Designing an antibody against a DUF7344 domain

The target, a DUF7344 domain-containing protein from Natrialbaceae: MSDATGELDTVLELCRVEHRRIVLAILLKDRRALTLNDLTKEIVRHNHRMSITDVPSETVSRIHLSVVHQHVPKLADAKVITYDRERQLVEPTDRLDGLESSLSTIIGLDSDLDILDTG

The starting antibody Fv: VH: QVQLQESGPGLVKPSETLSLTCTVSGGSISSSHWSWIRQPPGKGLEWIGYIDESGGTYYNPSLKSRVTISVDTAKNQFSLNLNSVTAADTAVYYCARLKKFDLAGGPNSFVMDVWGQGTPVTVSS VL: DIVMTQSPLSLPVTPGEPASMSCRSSQSLLYSNGINLLDWYLQKPGQSPQLLIYLGLILKSGVSDRFSGSGSGTNFTLKISRVEAEDVGVYYCMQGLQDPLTFGPGTKVDIK

Predicted complex (target, then binder):
Amino acid sequence: MSDATGELDTVLELCRVEHRRIVLAILLKDRRALTLNDLTKEIVRHNHRMSITDVPSETVSRIHLSVVHQHVPKLADAKVITYDRERQLVEPTDRLDGLESSLSTIIGLDSDLDILDTG
Amino acid sequence: QVQLQESGPGLVKPSETLSLTCTVSGGSISSSHWSWIRQPPGKGLEWIGYIDESGGTYYNPSLKSRVTISVDTAKNQFSLNLNSVTAADTAVYYCARLKKFDLAGGPNSFVMDVWGQGTPVTVSS
Amino acid sequence: DIVMTQSPLSLPVTPGEPASMSCRSSQSLLYSNGINLLDWYLQKPGQSPQLLIYLGLILKSGVSDRFSGSGSGTNFTLKISRVEAEDVGVYYCMQGLQDPLTFGPGTKVDIK
Repeated sequence: MSDATGELDTVLELCRVEHRRIVLAILLKDRRALTLNDLTKEIVRHNHRMSITDVPSETVSRIHLSVVHQHVPKLADAKVITYDRERQLVEPTDRLDGLESSLSTIIGLDSDLDILDTG
Repeated sequence: QVQLQESGPGLVKPSETLSLTCTVSGGSISSSHWSWIRQPPGKGLEWIGYIDESGGTYYNPSLKSRVTISVDTAKNQFSLNLNSVTAADTAVYYCARLKKFDLAGGPNSFVMDVWGQGTPVTVSS
Repeated sequence: DIVMTQSPLSLPVTPGEPASMSCRSSQSLLYSNGINLLDWYLQKPGQSPQLLIYLGLILKSGVSDRFSGSGSGTNFTLKISRVEAEDVGVYYCMQGLQDPLTFGPGTKVDIK
């Protein structure tokens, strides 16, 4: 028995902050296993509009720590990813696919997050 | 990045028509909904209405008899006409992009994510 | 029409301290799908309003995470964890559930 209200509550909680929306958008776009470094690079690229090597290392480290300690755990607790700590790999689940319509709608309300345009 | 800029006369005589234009840059006017909002001096915000992507218009009932919103796609502009103005229509007028989305099984939802700078309009003899 | 109210109408603050303000609606803004159709806007002195928070809780990109939104139904809260001088202005809530779209009267945040 699907609980559409519970699913949308999950989507809203996952979408509260920009960096987590960027992670969700990339996972929906790429649909494959990604490393923590891949996720960090996408956040940096999107927020700073430049190569990760041109961004201060302190900024990159802060973003990486938030991915490791805040965003990945939140996404894993919601069961939209699985996380292999040994290999530092994040993989989208069938639940993420099931939430795609709601995620895409809410992420798309913020025009500055034009990542989800997958054409 | 979409940017909006209001233009029009800053002084309008009572009983005349207030006409304002909003110029859209950095995006197509055909791909979104567009809203007008006003703010009387020292007061809060009042929604005037919007025009949707298909040209449908939706107006605040308090103003509906006097207001017209229209689009000129060739100029990438939308406009506000407010007829028969009085001193009560003195305000700063804002244009905004209105994002509208349909939630599954729910009502339409609205967000105004980009605003113009605002243009002051005084209605005075 | 859905009537929106806000309190306090004036909120003097000290930089570095937290701030909190509330918004109430005459009808529930919670739809059966779990979404609250409430947005928060900030109008800084001499500027147009800007979107801060949408759907009650989602921060617009570029907005500091010192801001947070919470609440549901008819009662909503905006919090600033540590006030900065750039946070001064008038905070408006707006309901997006039905026409006409309506705003609260605003909470004016000023430095003491």

Heavy- and light-chain residues carry H: and L:, target residues have no prefix, and numbering is sequential along each chain. Initially, CDR-L1 meets helical T5 and L8, CDR-H3 reaches T105 through S111, and CDR-L2 spans L12 through R21 and the acidic loop residues D110 and D112.

Nothing here has been made or assayed; all structures and binding effects are computed. Each candidate is compared with the parent, the best design so far.

Problem. In CDR-H3, H:S109 makes no lasting contact; in CDR-L2, L:L57 rests against L12 and R16. How do H:S109G and L:L57I affect predicted binding?

Solution. Positively, and both enter the parent. Glycine makes no lasting contact either, and isoleucine keeps leucine's partners, so the contacts leave the gain unexplained.

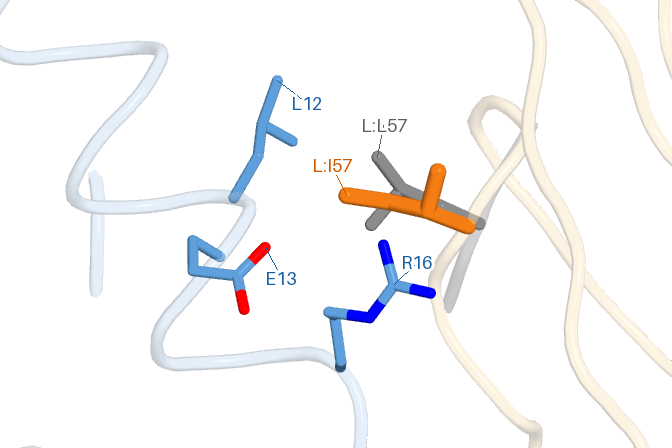
L:L57I near L12, E13 and R16, with the old side chain gray, the new orange and target residues blue. In every panel, a dashed line is a polar contact in that particular model; the text goes by what most predictions agree on, which may be fewer bonds.

Problem. In CDR-L2, L:I58 lies against C15 and R21, while the L:L59 backbone hydrogen-bonds to R16 and R21. Determine whether predicted binding rises after L:I58Y and L:L59Y.

Solution. No, it falls, and the parent stays. L:Y58 bonds to the L12 backbone and meets C15, R16 and I106, but the backbone bond from position 59 to R16 disappears, as do heavy-chain bonds to S111. Adjacent rings may be too bulky here.

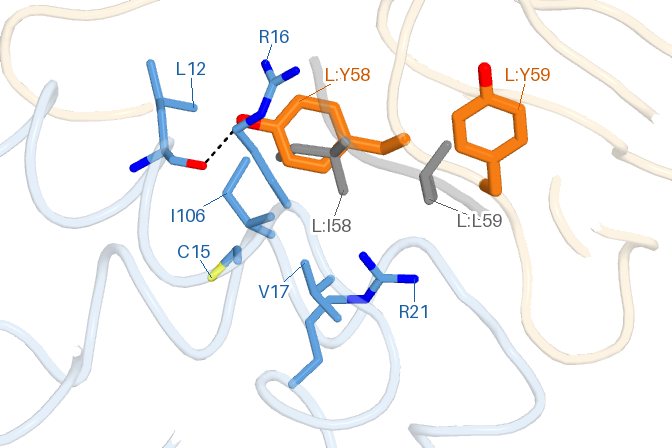
L:I58Y and L:L59Y with L12, C15, R16, V17, R21 and I106.

Problem. H:L103, in CDR-H3, nestles against S102, T105 and I106; L:I57 contacts L12 and R16. Are H:L103H and L:I57F predicted to be a help, a hindrance or neither?

Solution. A large hindrance, so both are dropped. Histidine only grazes S102 and T105. Phenylalanine keeps its partners, but nearby L:L55 loses L12. A polar ring may fit leucine's niche poorly, though either substitution could be responsible.

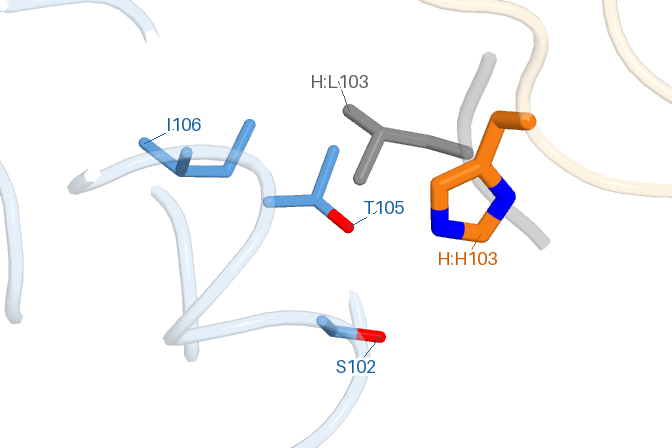
H:L103H beside S102, T105 and I106.

Problem. L:K60, in CDR-L2, forms salt bridges with D110 and D112. Is L:K60N, together with H:L103A at the S102, T105 and I106 patch, likely to make the binder stickier?

Solution. No, it is predicted to be less sticky, and the parent stays. Alanine loses the patch, and neutral asparagine merely brushes R21. Lost nonpolar contact and lost charge pairing are both plausible costs.

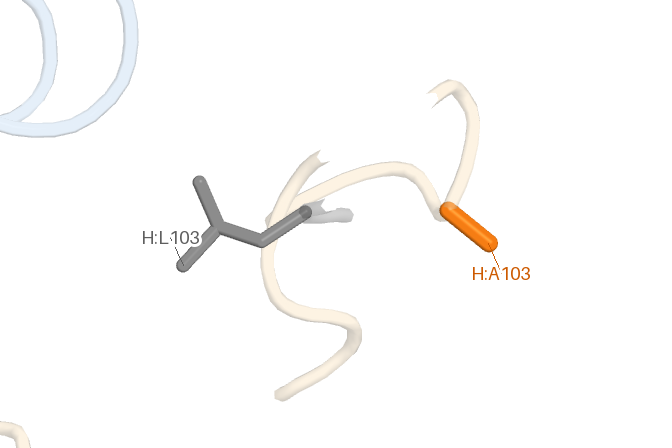
H:L103A, with the old binder overlaid on the new pose and no target residue near enough to draw.

Problem. H:F101, in CDR-H3, leans on L109, and L:I57 on L12 and R16. Do H:F101Y and L:I57G make the modelled binding better?

Solution. No, it gets worse, and neither is kept. Tyrosine still meets L109. Glycine makes a backbone bond to R16 but has no side chain to cover L12, a likely cost. H:D113 also loses its bond to S111.

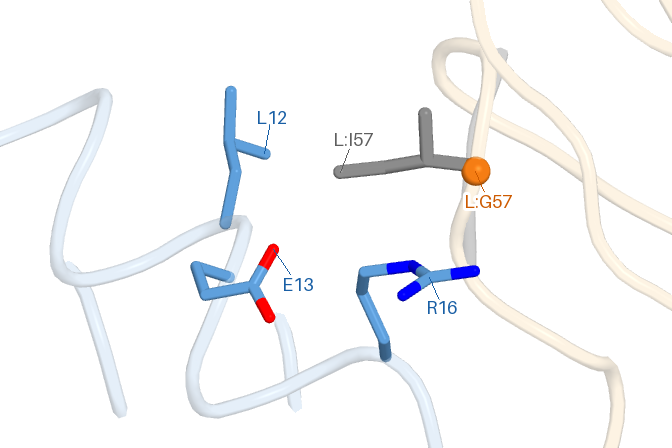
L:I57G near L12, E13 and R16.

Problem. L:I35, in CDR-L1, touches L8, and L:K60 pairs with D110 and D112. Good or bad for predicted binding: L:I35S with L:K60R?

Solution. Neither, so the parent stays. Serine just skims L8 and L12, and arginine, despite its charge, loses the salt bridges. New contacts elsewhere, including L:I58 with I106 and L:S61 with R21, may compensate.

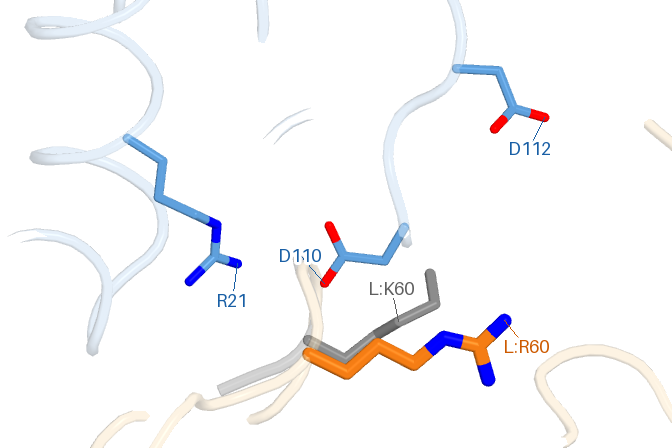
L:K60R near R21, D110 and D112.

Problem. Framework residue L:Y54 bonds to the I106 backbone and lies against L109; H:L103 covers S102, T105 and I106. How is predicted binding affected by H:L103V and L:Y54F?

Solution. It isn't, really, and the parent is retained. Valine contacts L8 and T105, while phenylalanine contacts L109 and D110. Keeping both side chains hydrophobic may be enough, and the tyrosine hydroxyl appears dispensable in this pairing.

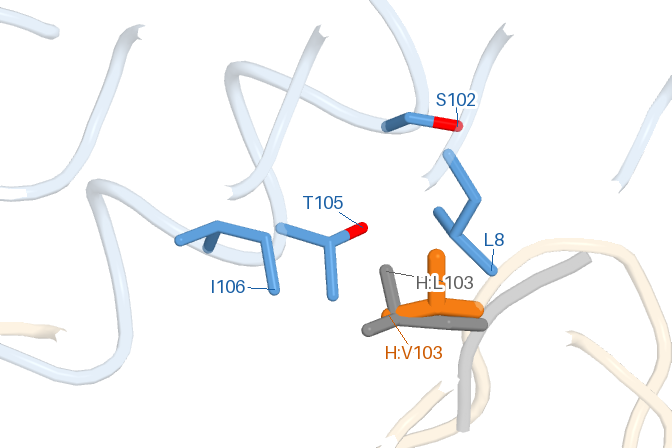
H:L103V among L8, S102, T105 and I106.

Problem. L:N33, in CDR-L1, sits against L8. Determine whether predicted binding rises when L:N33L accompanies H:L103S at the S102, T105 and I106 patch.

Solution. No, it falls sharply, and both are discarded. Serine holds no lasting contact, and L:L33 meets T5 instead of L8. A small polar residue probably leaves the patch uncovered, although L:N33L may share the blame.

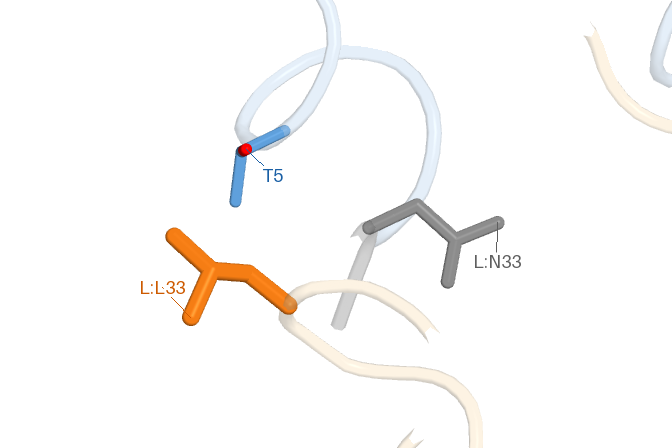
L:N33L near T5, with the old binder overlaid on the new pose.

Problem. In CDR-H3, H:F101 contacts L109 and H:A104 grazes L8. What is the predicted verdict on H:F101E with H:A104G: help, hindrance or neither?

Solution. A hindrance, so the parent stays. Glutamate still reaches L109, glycine makes no lasting contact, and H:L103 leaves its patch. A carboxylate is probably a poor partner for leucine, and glycine may loosen the loop.

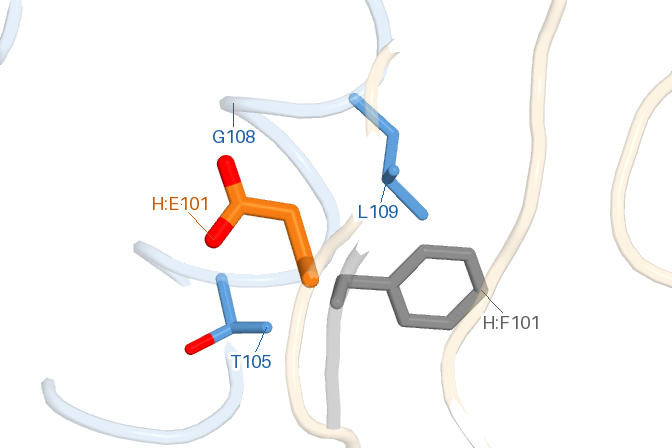
H:F101E near T105, G108 and L109.

Problem. H:L103 fills its patch at S102, T105 and I106, and L:L59 bonds through its backbone to R16 and R21. Are H:L103N and L:L59Y likely to make the binder stickier?

Solution. No, it is expected to be far less sticky, and neither is kept. Tyrosine preserves those bonds and adds contact with R16 and V17, but asparagine disengages and L:L55 loses L12. Polarity at H:103 is again suspect, though L:L59Y has also appeared only in unfavorable pairs.

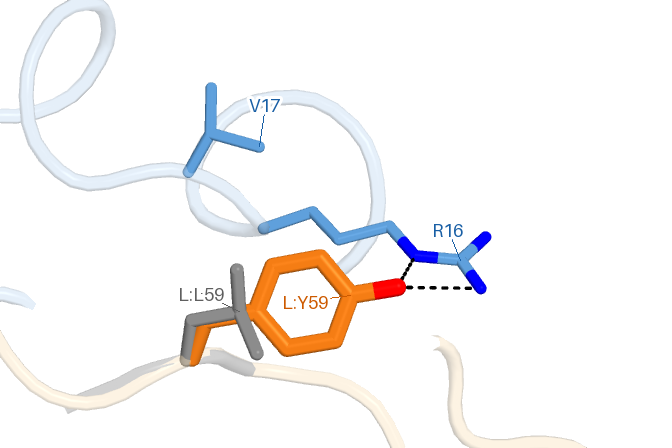
L:L59Y beside R16 and V17.

Problem. L:S32, in CDR-L1, only brushes T5, while H:L103 meets S102, T105 and I106. Do H:L103Q and L:S32G improve computed binding?

Solution. No, they weaken it, and the parent stays. Glutamine keeps just a faint touch on T105, and glycine no lasting contact. Since serine offered little contact, losing the hydrophobic leucine seems the likelier cause.

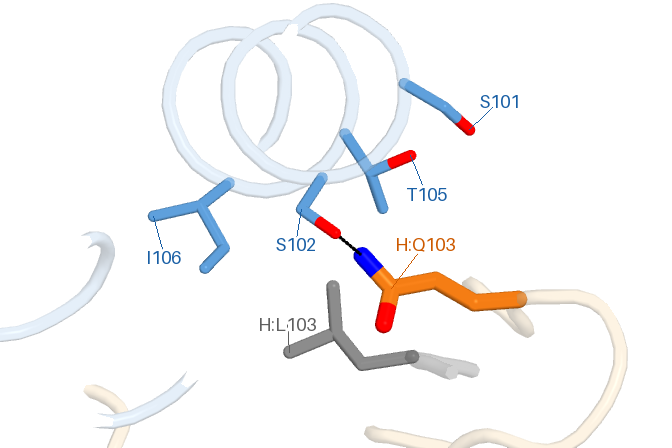
H:L103Q near S101, S102, T105 and I106.

Problem. H:D113, in CDR-H3, hydrogen-bonds to S111, and L:N33 touches L8. Good or bad for predicted binding: H:D113T with L:N33K?

Solution. Good, and both join the parent. Threonine meets L109, and lysine lightly touches D9. Hydrogen bonds to S111, G108 and R16 are lost, but H:V111 gains L109, and L:Y54 and L:L55 settle against I106. Added nonpolar contact may outweigh those bonds, and both substitutions could suit this acidic target by making the binder more positive.

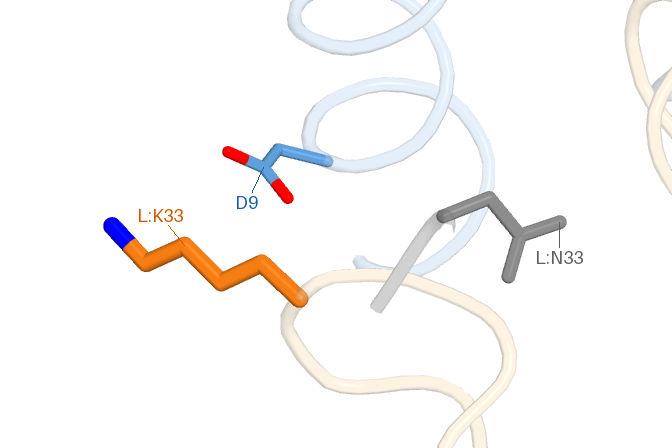
L:N33K near D9, with the old binder overlaid on the new pose.

Problem. H:A104 skims L8 and S102, while L:G34, in CDR-L1, skims L12. How do H:A104F and L:G34F affect predicted binding?

Solution. Very negatively, so both are dropped. H:F104 reaches A4, L8 and S102, and L:F34 reaches T5, L8 and D9. However, H:F101 loses T105, H:L103 loses S102 and H:V111 loses L109. Rings converging on L8 may crowd the interface.

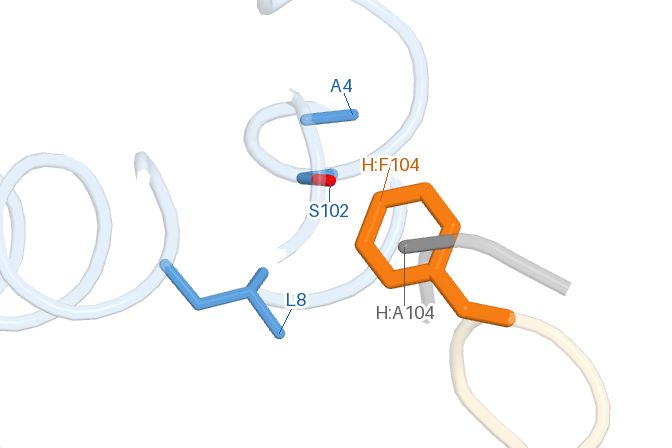
H:A104F beside A4, L8 and S102.

Problem. H:K99, in CDR-H3, lies against L109, and L:I35 against L8 and L12. Determine whether predicted binding rises after H:K99R and L:I35V.

Solution. Yes, it rises, and both enter the parent. Arginine keeps the L109 contact and bonds to the backbones of G108 and L109, plausibly because its guanidinium group suits carbonyls at a helix end. Valine keeps both leucines, L:Y31 gains L8, and L:L59 regains its backbone bond to R16. Neither substitution can be credited alone.

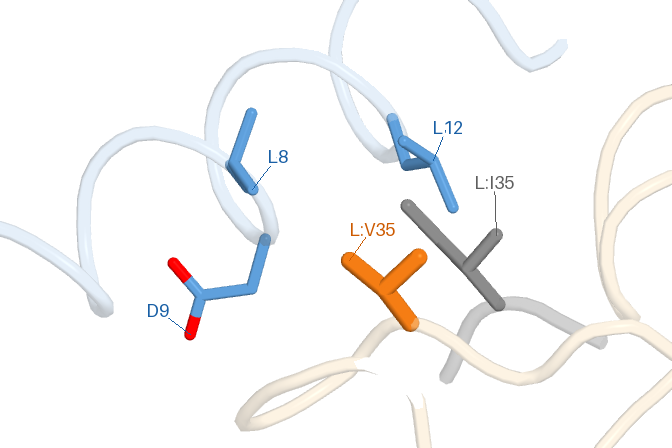
L:I35V near L8, D9 and L12.

Problem. H:A104 grazes L8 and S102; L:D99, in CDR-L3, has no lasting target contact. Are H:A104G and L:D99T a predicted help, a hindrance or neither?

Solution. Neither, really, and the parent stays. Neither new residue engages the target. H:L103 loses T105 and I106, while L:Y54 and L:K60 gain contact with D110, perhaps in compensation. The tolerance of glycine here suggests that H:F101E was the costlier half of the earlier pair, although the parents differ.

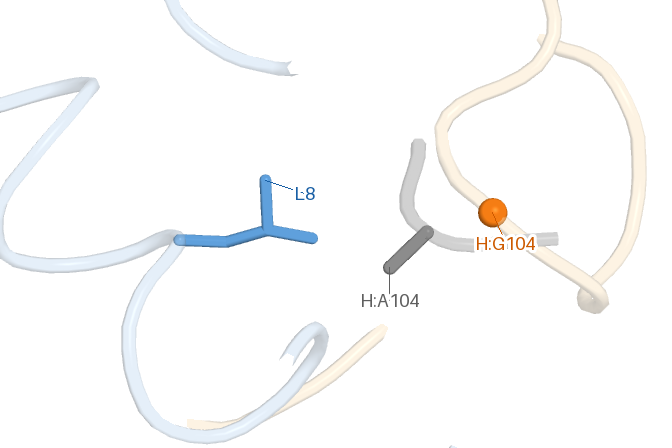
H:A104G near L8.

The best design carries H:K99R, H:S109G, H:D113T, L:N33K, L:I35V and L:L57I, and is predicted to bind far better than the starting antibody, with a confidently modelled interface.

Its sequences: VH: QVQLQESGPGLVKPSETLSLTCTVSGGSISSSHWSWIRQPPGKGLEWIGYIDESGGTYYNPSLKSRVTISVDTAKNQFSLNLNSVTAADTAVYYCARLRKFDLAGGPNGFVMTVWGQGTPVTVSS VL: DIVMTQSPLSLPVTPGEPASMSCRSSQSLLYSKGVNLLDWYLQKPGQSPQLLIYLGIILKSGVSDRFSGSGSGTNFTLKISRVEAEDVGVYYCMQGLQDPLTFGPGTKVDIK

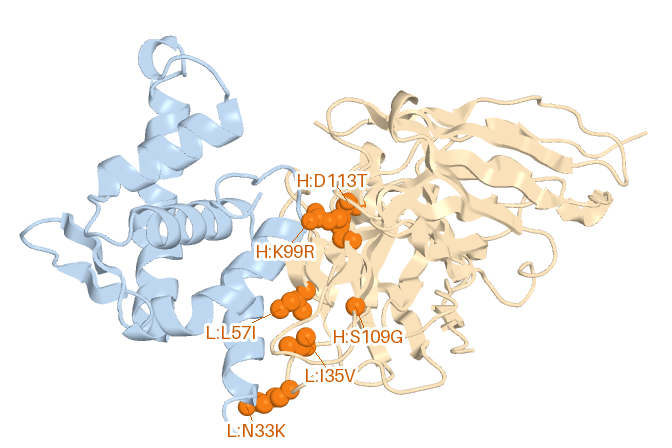
The final complex, with the target pale blue, the binder pale orange and side chains that differ from the start as orange spheres.

What does this target want? Allowing that every substitution came with a partner, the predictions favor hydrophobic cover for its helices: leucine or valine at H:103 near L8, T105 and I106, aromatic rings at H:101 and L:54 against L109, and aliphatic side chains at L:35, L:55, L:57 and L:58 along L8, L12, C15 and R16.

Around that core, they favor arginine at H:99 for the G108 and L109 backbone, threonine at H:113, and lysine at L:33, which forms a salt bridge with D9 in the final model. L:K60 pairs with D110 and D112, though a candidate with arginine there fares about as well. The L:L59 backbone holds R16 and R21, and L:S61 bonds to E18 and D110.

The predictions discourage polar or very small residues at H:103, glutamate at H:101, glycine or phenylalanine at L:57, and paired bulky rings at L:58 and L:59 or at H:104 and L:34.